A binder for this site on the DUF1642 domain-containing protein from Streptococcus faces a mixed chemical problem. Arginines and lysines are spread among exposed aliphatic and aromatic side chains, many of them on loops, so the binder has to cover nonpolar surface while accommodating the charges around it.

The target sequence is: MNKQELIGKIKSAETLYLSSCPFIGKKLILDLVKQLEEPKERVTLPRPVANWISCVRGQNKTLHFALENAPEEVNLWFCEDEKNRQNVFADAWVNGYHIEKEKQYIVAVKNIDKNCKYLKWNVLQKYWYIGNDNNTLDLRSHHTMEKLQKGGFGDVFTNPLFEVEEVD

The starting design, a helical minibinder of 79 residues, is: SERAEEELVEGLKQLDDNEIYEEVEGYAERAEEEGELKETAERFLRIYRRLKKEGKLDPHLANIFEIIMDVFDDALEEQ

Folding the sequences together gives this model.
């Protein structure tokens, strides 16, 4: 029983009145709630897998087609745990999904003023600089590994001049 | 215009989690074809700041603007 069916059953249930005050039985409500299908948490997919599902569903292709014709990167994902990942893929196909967020890092220079030691990226002006730890949409202090590597900061993880923390 | 911004925001609110990346990538592609990537990113950022100041930025909408800026960051870097 889904949420809308539960609401309908509650609205149609016998209403009891005491001094013109409407009541509905606690036992009846609890019994109906036990019949409620709990919403499943959506699975989380890597972005390439999510893009593939979106593409093939947009073309009105079948799940069988999607499994048989997957791009190389998606097939590699399947191969890491084929039985489980096919079940995950099918669940995402039917019930929807979230896209996995890539890990992000905060990078600081050691022995620098704590209010101005963080590696920052200016999205609109396209440059790196040192500033505060305030992460905003355009002045970023949280960076992916890929972004750090492209910027020439891949070595911060092993360089003793830097401290690197993973963003939770 | 104010009407155009409200129609855009309402359309964004209606996006399901599955649809966000495809729709946002479409905005970036159109902006790139017209040579307006930076200007369009600036427009989205202004809308985000206005919604935040007015208290109209729920978690779903905030996530959409984060994705917008991620996609535009990638597109701007590739120029």
């Amino acid at each position: 029983m889904n949420k809308q069916e539960l609401i309908g059953k509650i609205k149609s249930a016998e209403t009891l009145y005491l001094s013109s005050c409407p009541f509905i039985g606690k036992k009846l409500i609890l019994d109906l709630v036990k019949q409620l299908e709990e919403p499943k948490e959506r699975v989380t997919l890597p972005r390439p897998v999510a893009n593939w599902i979106s593409c093939v569903r947009g073309q009105n292709k079948t799940l069988h087609f999607a499994l048989e014709n997957a791009p190389e990167e998606v097939n590699l994902w399947f191969c890491e745990d084929e039985k489980n990942r096919q079940n995950v893929f099918a669940d995402a196909w039917v019930n929807g999904y979230h896209i996995e967020k890539e890990k992000q890092y905060i990078v600081a220079v050691k022995n620098i003023d704590k209010n101005c030691k963080y590696l920052k990226w200016n999205v609109l002006q396209k440059y790196w600089y040192i500033g505060n730890d305030n992460n905003t949409l355009d002045l970023r202090s949280h960076h992916t590994m890929e972004k750090l590597q492209k910027g020439g900061f891949g070595d911060v993880f092993t360089n003793p001049l830097f401290e690197v923390e993973e963003v939770d | 215009s104010e009407r155009a911004e409200e129609e855009l925001v309402e359309g964004l609110k209606q996006l399901d989690d599955n649809e966000i990346y495809e729709e946002v990538e479409g905005y970036a592609e159109r902006a790139e074809e017209e040579g307006e990537l930076k200007e369009t990113a600036e427009r989205f950022l202004r809308i985000y700041r206005r919604l935040k100041k007015e208290g109209k930025l729920d978690p779903h909408l905030a996530n959409i603007f984060e994705i917008i800026m991620d996609v535009f960051d990638d597109a701007l870097e590739e120029q």

Every structure and binding outcome described here is computed, and none is measured.

At the start, binder residues D16, D17, N18 and Y21, around the beginning of helix 2, meet target R42, H98, Y97, R47 and I99. Binder helices 3 and 4 cover target V123, L124 and L137 and form salt bridges around them. Each step alters the working design, meaning the best so far, and only an improvement replaces it.

Predicted affinity following the first change, L76Y, turns out lower. The leucine, near the end of binder helix 4, hydrogen-bonds through its backbone to target K126. Tyrosine instead rests against that lysine, which now engages binder D73. The new contacts do not explain the loss, though the ring may be too bulky here. Leucine stays.

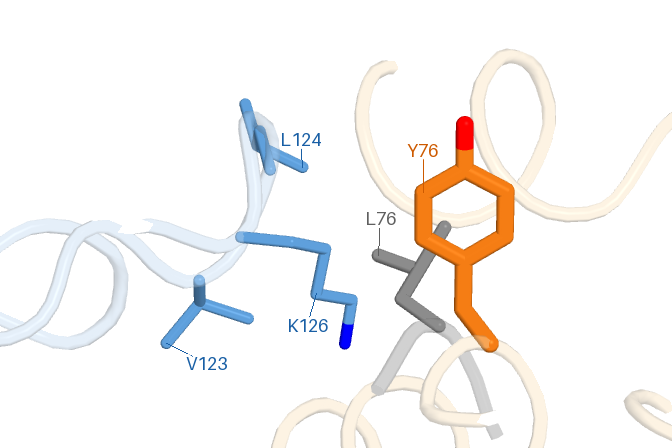
L76Y beside target V123, L124 and K126, with the old side chain in gray, the new one in orange and target residues in blue. These views use one predicted model apiece and draw its polar contacts as dashes; a bond that most other predictions lack is treated as absent in the text.

Set against the working design, M69I with D73E is predicted to bind far worse. Both helix 4 positions keep their partners: I69 lies on target L137, and E73 still reaches target W121, V123, R140 and K147. The contacts therefore offer no explanation. A longer acid or a β-branched residue in the helix could strain the fit, but neither can be singled out, and both are dropped.

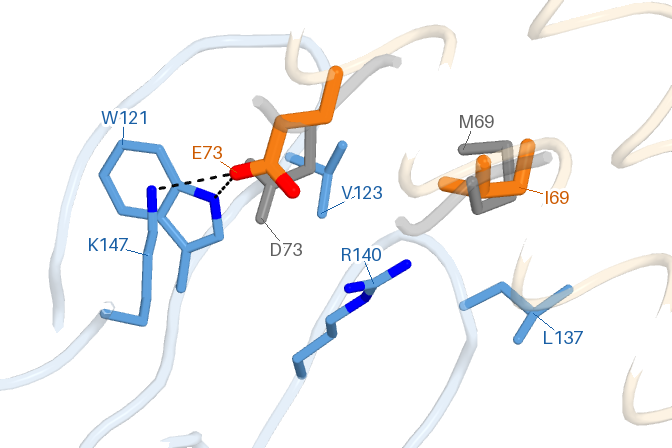
M69I and D73E with target W121, V123, L137, R140 and K147.

There is reason to expect that G11A with E77M makes binding neither stronger nor weaker. Position 11, in binder helix 1, has no lasting contact in either form. At the end of helix 4, methionine exchanges a salt bridge to target K147 for packing against that lysine and target W121, plausibly an even trade, while binder Y21 leaves target I99. Neither change is kept.

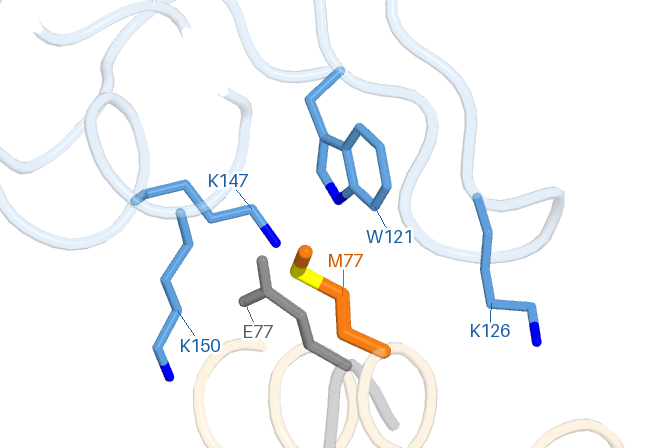
E77M with target W121, K126, K147 and K150.

Following E34A, modelled binding is essentially unaltered. This helix 2 position makes no sustained contact with the target as glutamate or as alanine, so there is probably little to lose or gain. The starting sequence remains the working design.

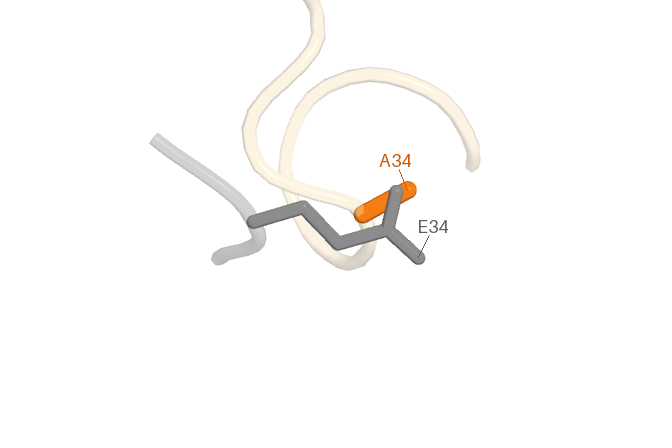
E34A, with no target residue near enough to be drawn.

The next step is Y21E, and predicted binding improves. The tyrosine on binder helix 2 lies against target R47 and I99, whereas glutamate forms a salt bridge with R47. Complementing the arginine's charge appears to be worth more than covering it with a ring. The nearby loop may contribute too, since binder D16 gains a salt bridge to target R57, settles against target Y97 and hydrogen-bonds to its backbone. Y21E enters the working design.

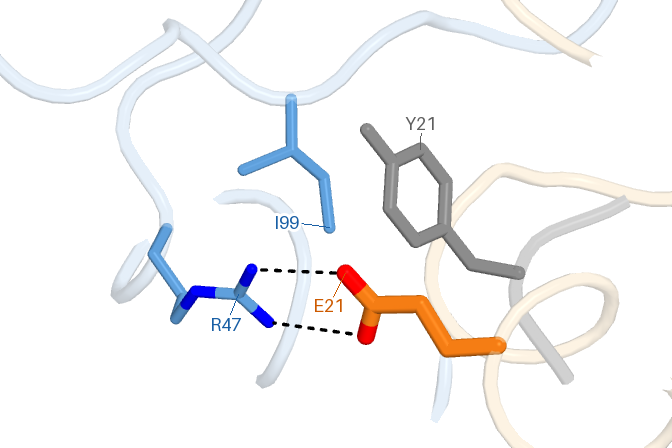
Y21E with target R47 and I99.

Computed affinity after D17S turns out lower. At the start of binder helix 2, the aspartate fits against target H98 and I99, hydrogen-bonding to the histidine and to the isoleucine's backbone. Serine gives this up for a hydrogen bond to target R42, and binder D16 loses its hold on target R57 and Y97. The carboxylate seems to position this whole segment, and it stays.

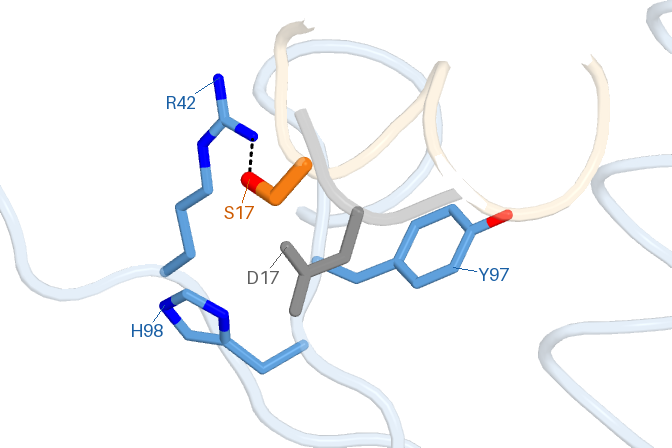
D17S with target R42, Y97 and H98, the old binder laid onto the new pose.

Compared with the working design, E77M on its own is predicted to be equivalent. The glutamate here pairs with target K147 and K150, while methionine lies against target W121 and K147. As before, nonpolar contact appears to compensate for the lost charge pairing at this helix end. E77 is retained.

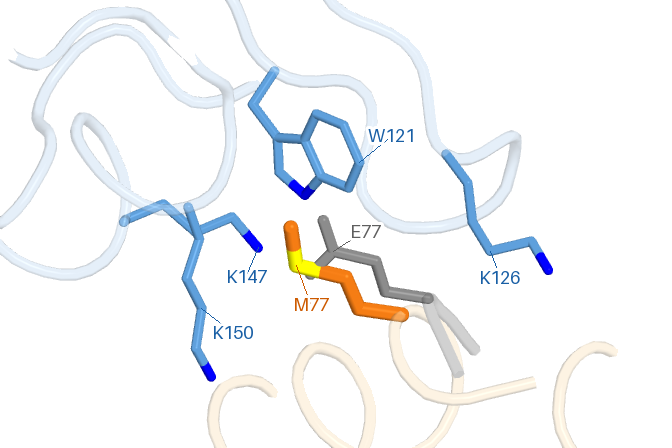
E77M among target W121, K126, K147 and K150.

Q14N can be expected to leave binding about where it is. The glutamine in binder helix 1 only grazes target R42, and the shorter amide does the same, which suggests that neither side chain contributes much. The change is not adopted.

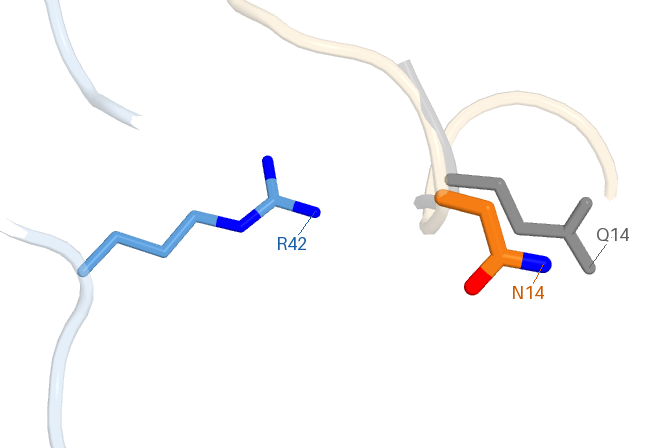
Q14N next to target R42.

With D17E and H60N together, predicted binding is about the same. Glutamate at binder position 17 loses the hydrogen bond to target H98 but keeps the packing on H98 and I99 and the bond to the I99 backbone. Binder D16 loses its bond to the target Y97 backbone, and position 60 in helix 4 stays at the fringe of the interface. Read beside D17S, this suggests that a carboxylate at 17 matters more than its exact reach. The working design stands.

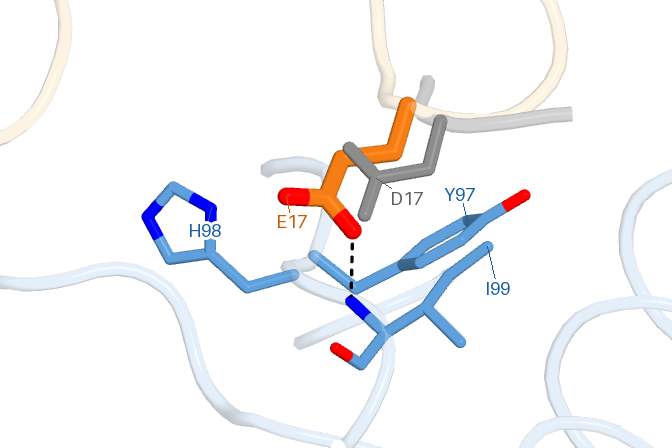
D17E with target Y97, H98 and I99.

The change considered next is M69W, and modelled binding worsens. Methionine on binder helix 4 touches only target L137, while tryptophan spreads over target V123, L124, L137 and D138. However, binder D70 and D73 both lose their salt bridges to target R140, and binder L45 parts from target L124. The indole seems to win its surface by displacing more valuable interactions, so methionine stays.

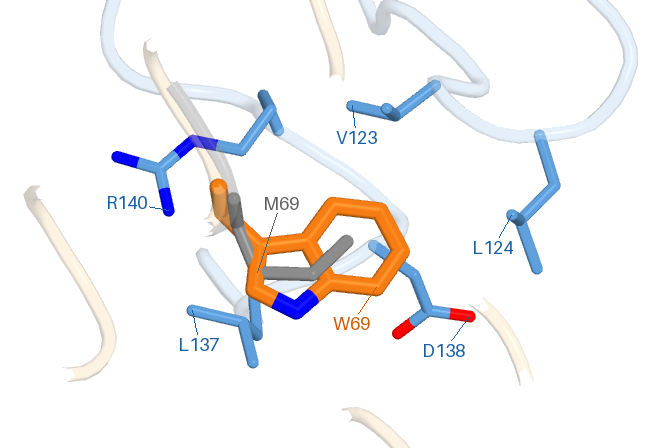
M69W with target V123, L124, L137, D138 and R140.

Predicted affinity following F65W turns out roughly unchanged. The phenylalanine on binder helix 4 just brushes target L137, and the larger ring packs against it. There appears to be room for an indole here, but the added contact brings no clear benefit, and F65 remains.

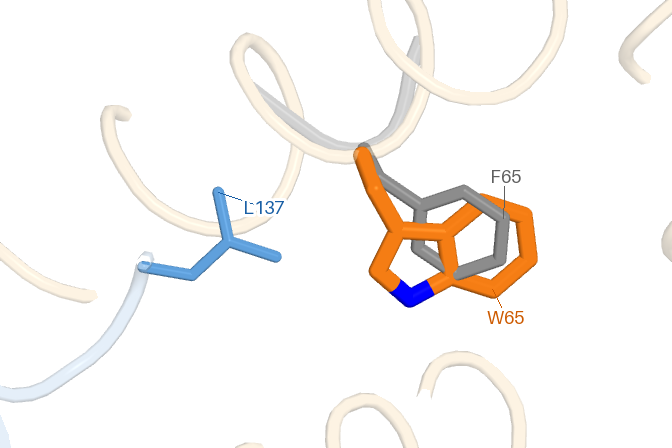
F65W beside target L137.

Relative to the working design, L76V comes out level in the predictions. The leucine now lies across target V123, L124 and K126, and valine reaches only K126. Elsewhere, binder H60, F72 and D73 gain contacts with target H98, K126 and W121 respectively, while binder E77 loses its bridge to target K147. These shifts may offset one another. A smaller aliphatic residue seems easier to accommodate than tyrosine, but leucine is kept.

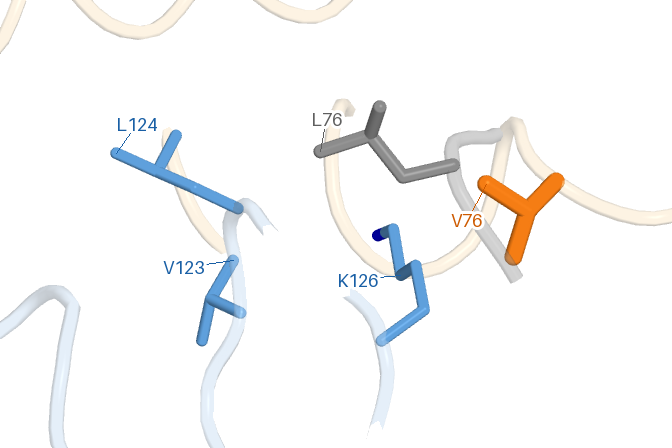
L76V with target V123, L124 and K126.

There is reason to expect that D16E weakens binding. The aspartate, in the loop before binder helix 2, pairs with target R57 and engages target Y97 by packing and a hydrogen bond to its backbone. Glutamate has the same charge yet finds no stable partner, and neighbouring binder D17 turns toward target R42, losing its packing on target H98 and I99 and its bond to the I99 backbone. The extra methylene probably does not fit this close approach. The change is discarded.

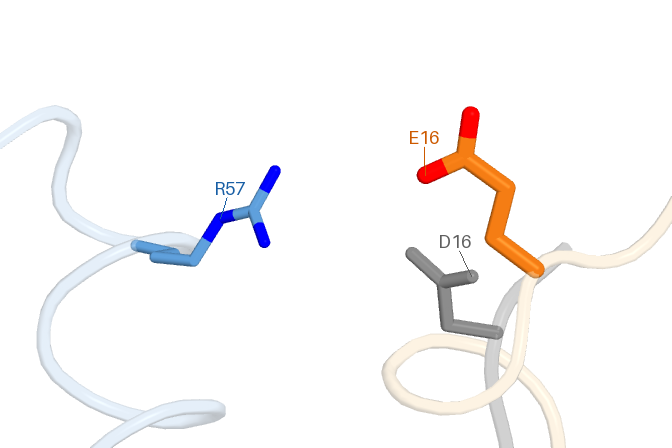
D16E with target R57, the old binder laid onto the new pose.

Following R49N with E77Q, computed binding is much as before. Asparagine on binder helix 3 gives up the salt bridge to target D138. Glutamine at 77 replaces its bridges to the target's lysines with a hydrogen bond to K147 and packing on W121. Both original charges look dispensable, although opposing effects could be hidden in the pair. Neither change is carried forward.

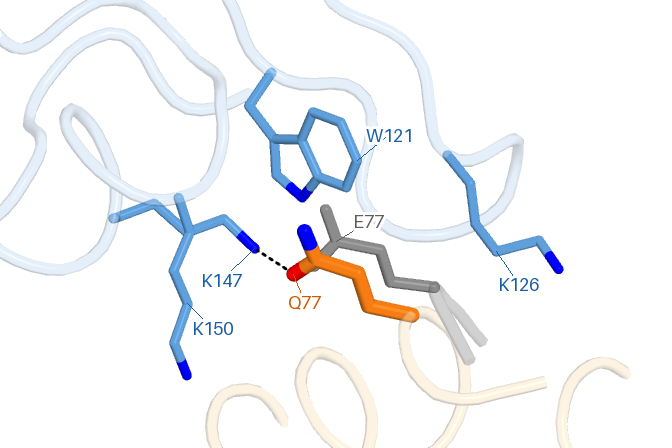
E77Q with target W121, K126, K147 and K150.

For E66F, the predicted consequence is that binding worsens. The glutamate on binder helix 4 pairs with target K101 while lying against target L137. Phenylalanine contacts target T136, L137 and R140, and binder F65 also packs against L137, but the salt bridge is gone. Binder D16 lets go of target R57 and Y97 as well. Added packing apparently cannot repay the lost polar contacts, and E66 stays.

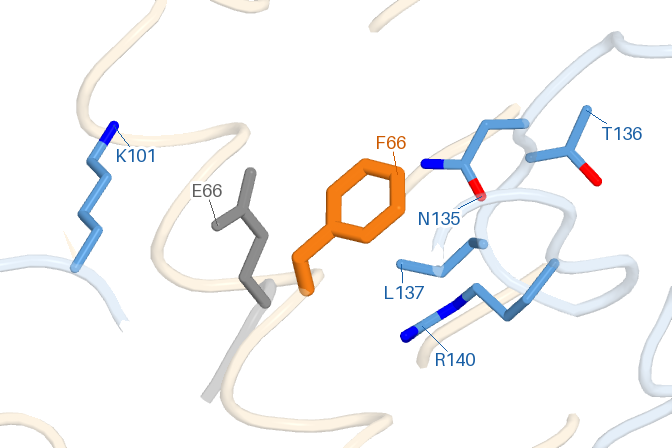
E66F with target K101, N135, T136, L137 and R140.

Modelled affinity following D16S with N63G turns out higher. Serine in the binder loop gives up the salt bridge to target R57 but preserves the packing and hydrogen bond with target Y97. Glycine in helix 4 removes a hydrogen bond to target H98. Meanwhile, the backbone of binder Q14 gains a bond to target R42, and that of binder D17 bonds to the target Y97 backbone. Smaller side chains may let the main chain sit closer, though the effect cannot be assigned to either change alone. Both join the working design.

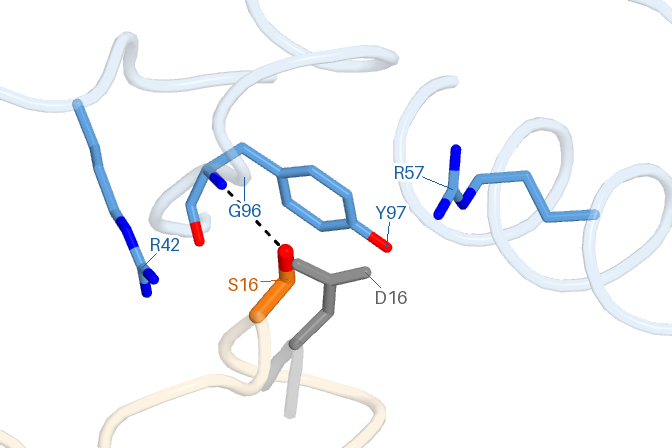
D16S with target R42, R57, G96 and Y97.

Against this working design, E21R with L45K is predicted to be far worse. The variant cannot be placed reliably on the target, so only the old contacts can guide an explanation. Arginine on binder helix 2 would face the like charge of target R47. Lysine on helix 3 would put a charge where leucine covers target L124 and L137, even with target D138 nearby. Either could be damaging, and both are rejected.

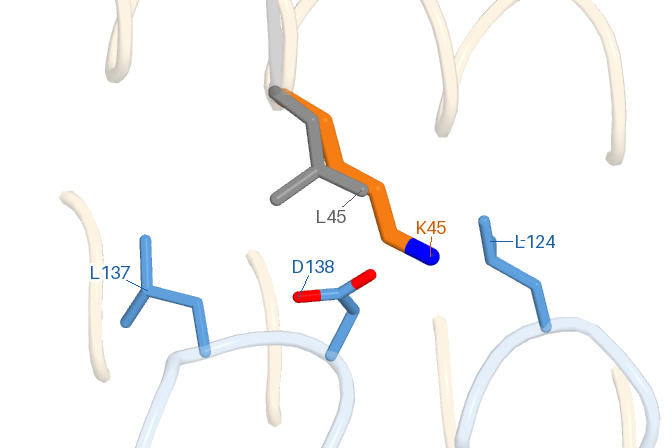
L45K with target L124, L137 and D138, the variant laid onto the earlier design's pose.

D73W is expected to make binding far weaker. The aspartate on binder helix 4 bridges target R140 and K147, hydrogen-bonds to target W121 and touches target V123. Tryptophan meets the same residues through packing alone. The binder shifts, and although its D74 picks up target K147, the backbone of its K13, Q14 and L15 comes away from target R42. A compact acid here seems to help hold the entire pose, and D73 is retained.

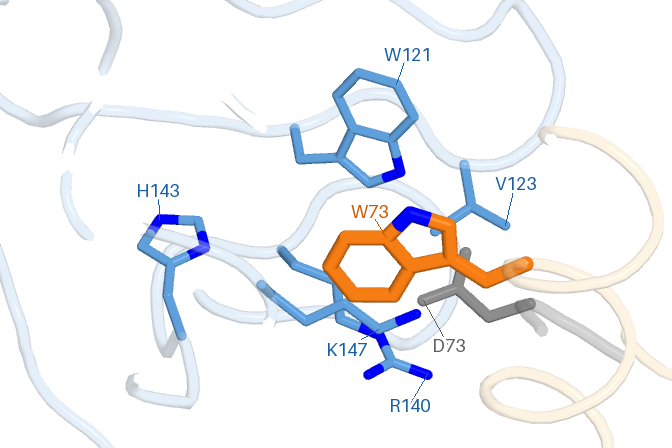
D73W with target W121, V123, R140, H143 and K147.

The best design overall carries D16S, Y21E and N63G, and is predicted to bind far better than the start, with a confidently modelled interface. Its sequence is: SERAEEELVEGLKQLSDNEIEEEVEGYAERAEEEGELKETAERFLRIYRRLKKEGKLDPHLAGIFEIIMDVFDDALEEQ

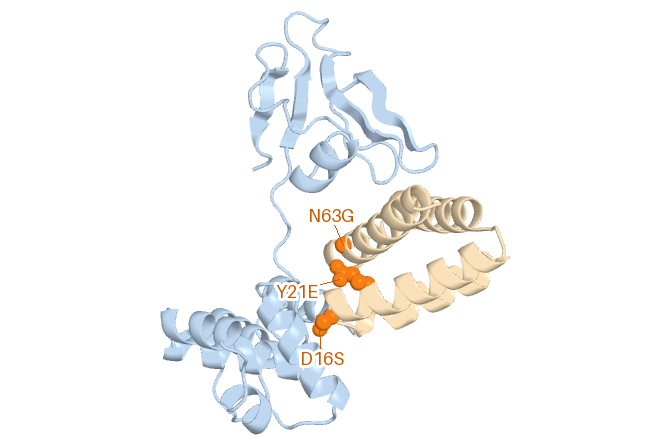
The whole final complex, with the target in pale blue, the binder in pale orange and the side chains that differ from the start as orange spheres.

The predictions favor a binder that meets this target's basic residues with well-placed acids: binder E21 at target R47, E66 at target K101, and D73 between target R140 and K147, with binder D70 also reaching R140. Y21E is the one gain traced to a single change. They also favor a close main-chain fit of binder residues 13 to 17 against target R42 and Y97, with a short polar side chain at 16 and a carboxylate at 17 facing target H98 and I99. Serine at 16 and glycine at 63 are supported only as a pair.

Over target V123, L124 and L137, the favored cover is aliphatic and moderate in size, supplied by binder L45, M69 and L76. Binder positions 11, 14, 34, 49, 60, 65 and 77 tolerate the substitutions tried, without clear gain. The predictions argue against aromatic rings at binder positions 66, 69, 73 and 76, against lengthening residue 16, and against the combinations M69I with D73E and E21R with L45K. On this surface, extra packing is predicted to be a poor exchange for the salt bridges to target K101 and R140.